Scientist: The target is a COX assembly mitochondrial protein from Ustilaginaceae. Its largely helical site mixes greasy side chains with lysines and arginines, so how does an antibody Fv cover the former while accommodating the latter?

The target sequence is: MSSSTSDSTRPQRILSNREEDTLMKQQKAKALKQCRAQMQDFVECSKTRTISMLWSCRDQKHALRDCLRTYTSEEAMEREKQTFLQQPRDSDSRHV

The starting Fv is: VH: EVQLQESGTELVKPGASVKISCKASGYTFKFYYMHWVKQRPEQGLEWIGYIFTFFGYTKYNEKFKVKATLTADQSSSTAYMQLNSLTSEDSAVYFCKRQDFDNPPEEYWGQGTTLTVSS VL: DIELTQSPSSLSASLGGKVTITCKASQDISGFLGWYQHKPGKGPRLLIHYASNLQPGIPSRFRGSGSGRDYSFSISNLEGGDIATYYCLQGYGPPTFGGGTKLEIK

Colleague: We can reason from models, but these structures and binding effects are computed, and experiments might disagree. Numbering runs sequentially along each chain. Binder residues carry VH or VL, and all others are the target's.

Scientist: VH P104 rests on L54, while VL P95 makes no steady contact. Would VH P104→M with VL P95→V tighten or loosen the grip?

Colleague: Tighten it, the models predict, so this mutant becomes the incumbent. The methionine reaches L54 and W55, and the valine meets T50. Added nonpolar contact probably helps, though neither mutation can take sole credit.

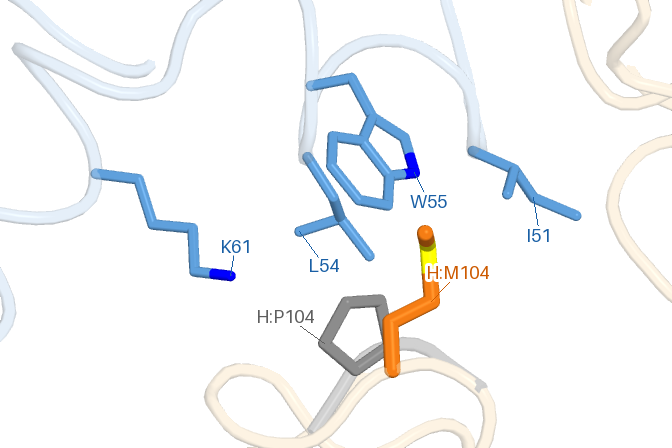
VH P104→M near I51, L54, W55 and K61, with the old side chain gray, the new one orange and target residues blue. Only one of the repeated predictions is pictured each time, with dashes for its possible hydrogen bonds; only those that persist from model to model count as bonds in the text.

Scientist: VH F31 lies against L68. If the binder carried VH F31→W, would binding get stronger?

Colleague: No, predicted binding stays about the same, and the incumbent stands. Tryptophan adds contact with R69, but VH Y27 loses its hold on T72 and E74, perhaps cancelling the gain.

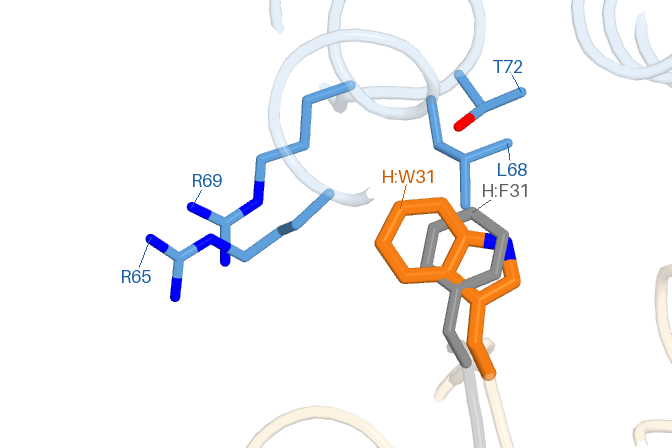
VH F31→W with R65, L68, R69 and T72.

Scientist: VH Y50 touches T50 and M53. Is binding preserved with VH Y50→F?

Colleague: Preserved and improved in the prediction, making this the incumbent. The ring keeps both partners, and VH M104 gains I51. Plausibly the hydroxyl costs something to bury without giving a hydrogen bond in return.

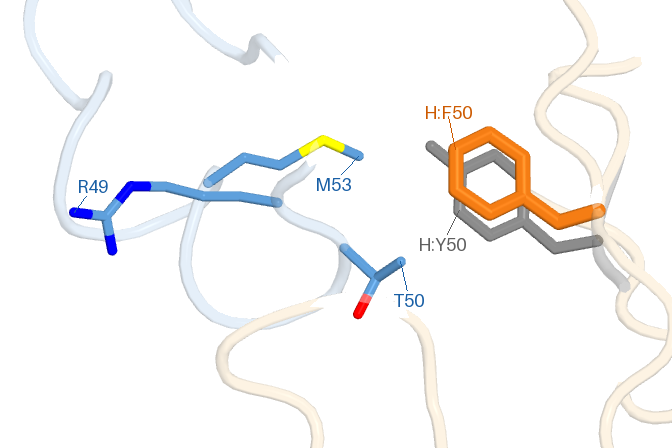
VH Y50→F with R49, T50 and M53.

Scientist: VH F31 now contacts L68 and T72. VH D102 has a backbone hydrogen bond with K61, lies against R65 and forms a salt bridge with R69. Does VH F31→T with VH D102→Q make a better or worse binder?

Colleague: A far worse one, as modelled. Threonine only grazes L68, and glutamine keeps just the R65 contact. Ring packing and charge pairing vanish together, so either loss could be responsible.

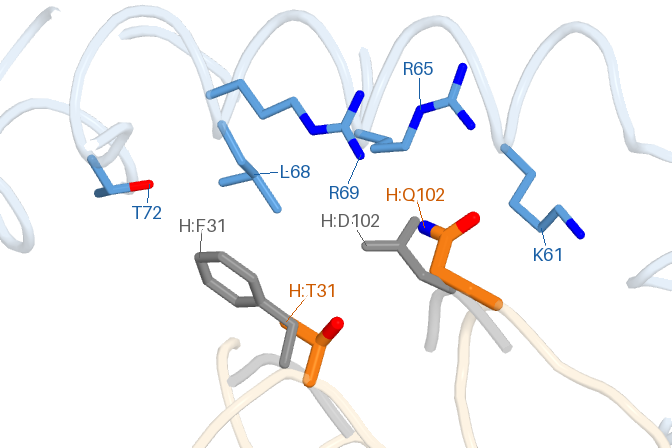
VH D102→Q and VH F31→T with K61, R65, L68, R69 and T72.

Scientist: Then VH D102→W alone, replacing that same salt-bridging aspartate: keep or toss?

Colleague: Toss, as predicted binding falls sharply. Tryptophan lies against K61, R65 and L68, but the salt bridge and hydrogen bond are gone. Bulk seems a poor substitute for negative charge among these basic residues.

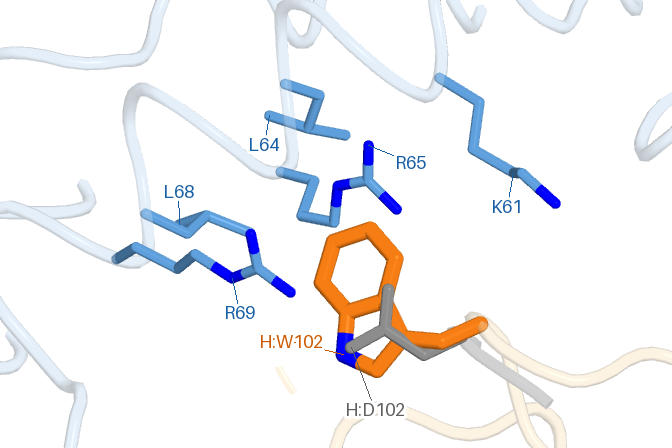
VH D102→W with K61, L64, R65, L68 and R69.

Scientist: VL Y92 touches and hydrogen-bonds R49, and has a backbone hydrogen bond with S52. Would VL Y92→W, with VH D102→E at the salt bridge, tighten or loosen the grip?

Colleague: Neither, the models suggest, so the incumbent stays. Glutamate reproduces the aspartate's contacts. Tryptophan loses the hydrogen bond to R49 but packs against R49 and S52 and keeps the backbone bond. Both appear to preserve the essential chemistry.

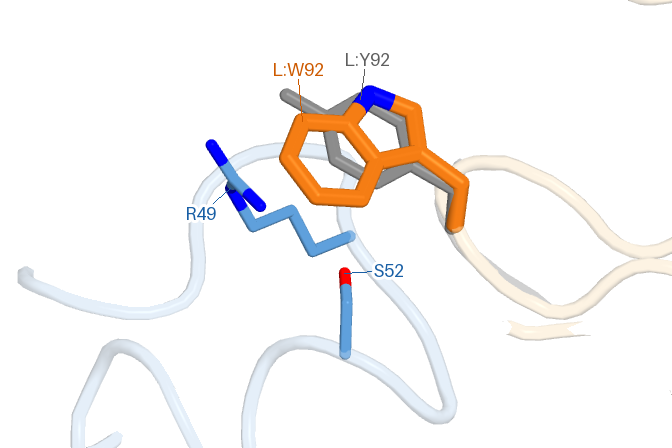
VL Y92→W with R49 and S52.

Scientist: VH Q99 just brushes I51 and L54. Would binding get stronger with VH Q99→Y?

Colleague: No, it is predicted to weaken greatly. Tyrosine settles against I51, but VH M104 loses I51, VH F29 loses K28 and VH F55 loses L64. The ring may crowd its neighbour and shift the wider fit.

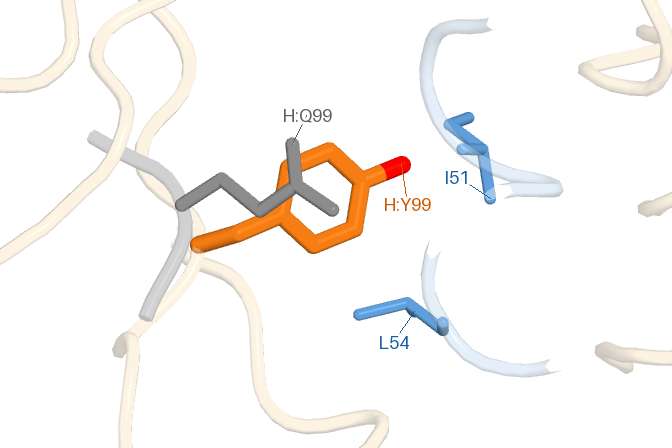
VH Q99→Y with I51 and L54.

Scientist: VH F54 sits among K28, A31, L32 and L68. Is binding preserved with VH F54→Y plus VH D102→N at the R69 salt bridge?

Colleague: No, predicted binding is much reduced. The models cannot place this mutant confidently, so there are no contacts to interpret. Lost charge would fit the other VH D102 mutants, but a hydroxyl among leucines might also hurt.

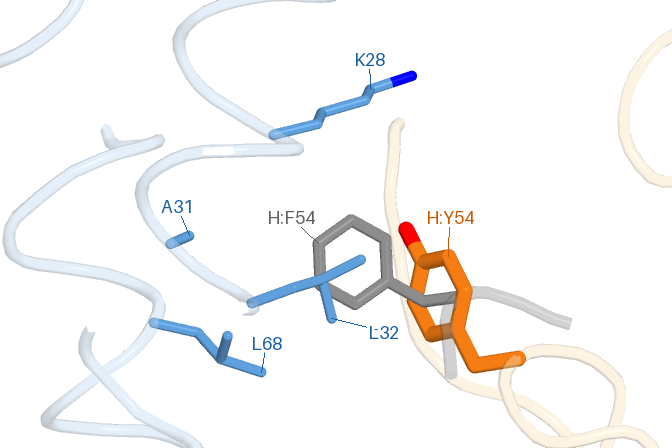
VH F54→Y with K28, A31, L32 and L68.

Scientist: VH Y33 contacts M53 and L54. Does VH Y33→F make a better or worse binder?

Colleague: A better one by prediction, and it becomes the incumbent. Phenylalanine keeps both contacts and adds F42, which VH Y57 now touches too. This greasy patch probably prefers a ring without a polar tip.

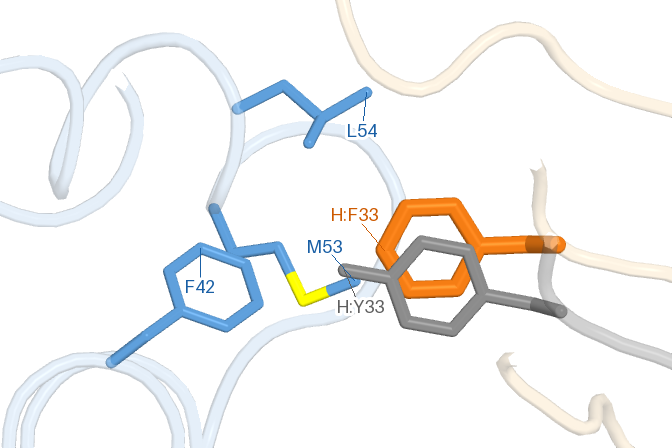
VH Y33→F with F42, M53 and L54.

Scientist: VL N53 has no lasting contact with the target. VL N53→A: keep or toss?

Colleague: Either, since predicted binding hardly moves, and the incumbent keeps asparagine. Alanine makes no steady contact either, so the position likely lies outside the interface.

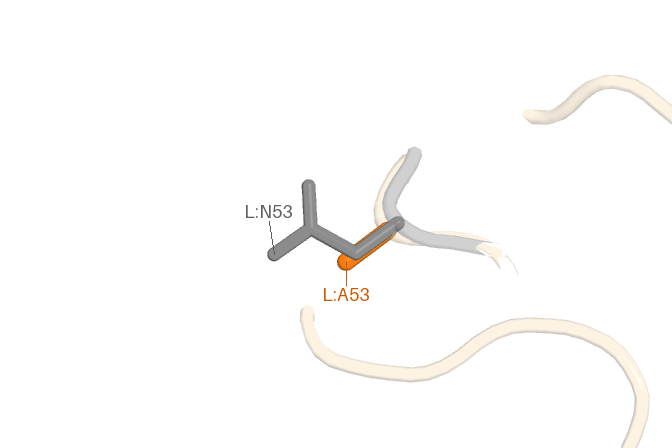
VL N53→A, with no target residue close enough to draw.

Scientist: VH M104 lies against I51 and L54. Would VH M104→F tighten or loosen the grip?

Colleague: Likely neither, going by the models, so methionine stays. Phenylalanine touches the same pair, suggesting that either sizeable hydrophobic side chain serves.

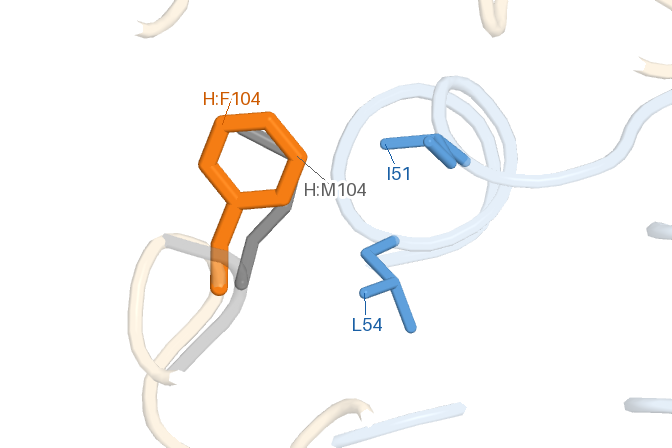
VH M104→F with I51 and L54.

Scientist: VL F32 rests on S52 and W55. If the binder carried VL F32→W, would binding get stronger?

Colleague: No, it is expected to stay about level, leaving the incumbent in place. Tryptophan keeps both and adds I51, but phenylalanine may already provide the coverage that matters.

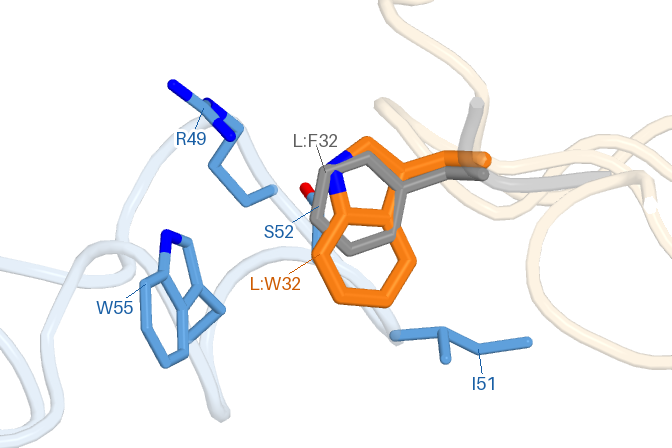
VL F32→W with R49, I51, S52 and W55.

Scientist: VH F33 covers F42, M53 and L54, while VL Y92 touches R49 and has its backbone bond with S52. Is binding preserved with VH F33→V plus VL Y92→T?

Colleague: No, it drops steeply in the prediction, and no reliable pose emerges. Shrinking two rings presumably strips away packing, but this mutant cannot tell us which matters more.

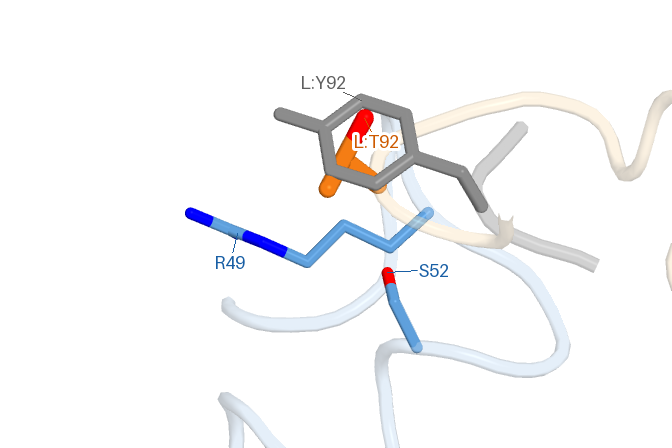
VL Y92→T with R49 and S52.

Scientist: In the incumbent, VH D102 pairs with both R65 and R69 and keeps its backbone bond with K61. Does VH D102→E alone make a better or worse binder?

Colleague: Neither. Predicted binding is comparable, so aspartate stays. Glutamate retains the K61 bond and the R65 salt bridge, though not the one with R69. Charge seems to matter more here than exact length.

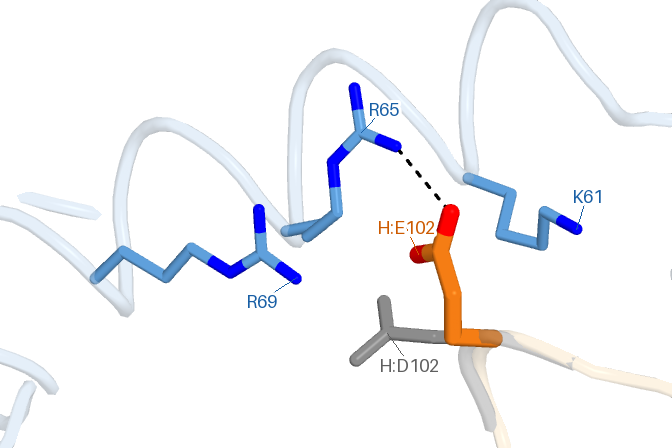
VH D102→E with K61, R65 and R69.

Scientist: VH Y27 hydrogen-bonds the backbone of T72, S73 and E74 and lies against the last two. VH Y27→R: keep or toss?

Colleague: Either, with little predicted change, so the incumbent holds. Arginine finds no steady partner, and nearby contacts with M24 and M77 disappear. Meanwhile VH F31 gains T72, VH F52 gains M39 and VH F55 gains L32, which may compensate.

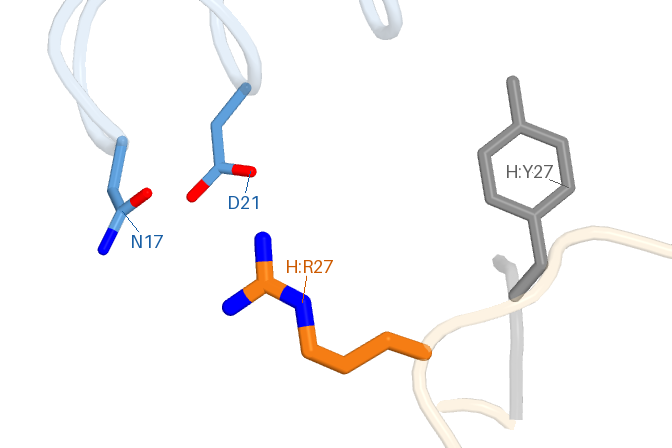
VH Y27→R with N17 and D21, the old binder overlaid on the new pose.

Scientist: Would VH F33→A, at the ring touching F42, M53 and L54, tighten or loosen the grip?

Colleague: Loosen it greatly, the models predict, and they give no trustworthy pose. A methyl group probably cannot fill the space against that patch. Losing this ring could also be enough to explain the earlier mutant carrying VH F33→V.

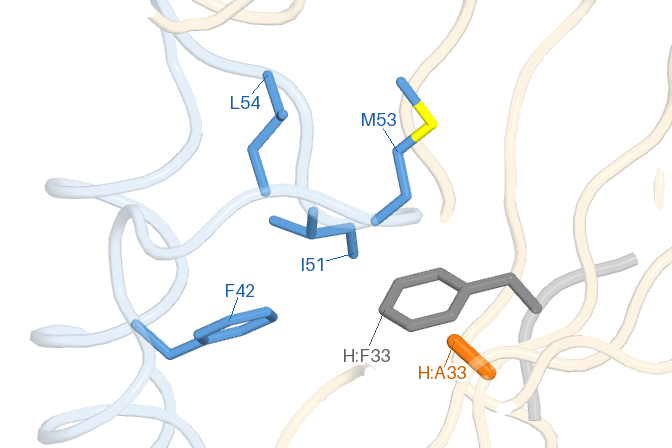
VH F33→A with F42, I51, M53 and L54.

Scientist: Which design comes out best overall?

Colleague: The incumbent with VH Y33→F, VH Y50→F, VH P104→M and VL P95→V. It is predicted to bind far better than the starting Fv, with a confidently modelled interface.

Its sequence is: VH: EVQLQESGTELVKPGASVKISCKASGYTFKFYFMHWVKQRPEQGLEWIGFIFTFFGYTKYNEKFKVKATLTADQSSSTAYMQLNSLTSEDSAVYFCKRQDFDNMPEEYWGQGTTLTVSS VL: DIELTQSPSSLSASLGGKVTITCKASQDISGFLGWYQHKPGKGPRLLIHYASNLQPGIPSRFRGSGSGRDYSFSISNLEGGDIATYYCLQGYGPVTFGGGTKLEIK

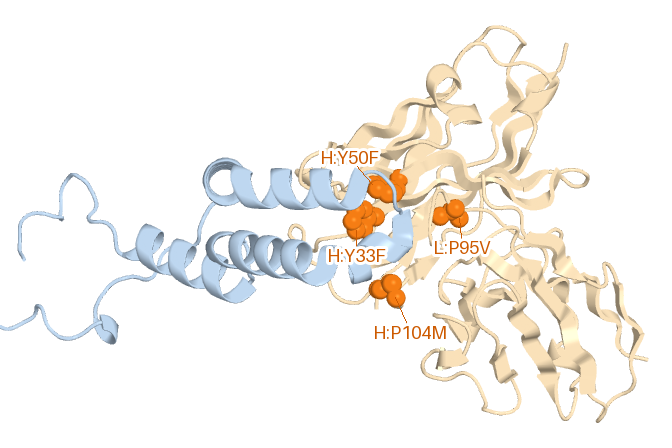
The final complex, with the target pale blue, the binder pale orange and side chains that differ from the start as orange spheres.

Scientist: So what does this target want from a binder?

Colleague: The predictions favor hydrophobic cover for F42, T50, I51, M53 and L54. That means phenylalanine over tyrosine at VH 33 and VH 50, and methionine or phenylalanine at VH 104, alongside valine at VL 95. They also favor aspartate or glutamate at VH 102, facing R65 and R69.

Rings at VH 31 and VH 54 cover L68, and those at VL 32 and VL 92 cover W55 and R49, although the case for needing them is less direct. Tryptophan at VH 31, VL 32 or VL 92 brings no evident gain, and VH 27 and VL 53 tolerate the changes tried. The models argue for avoiding a small side chain at VH 33, an uncharged one at VH 102 and a bulky ring at VH 99.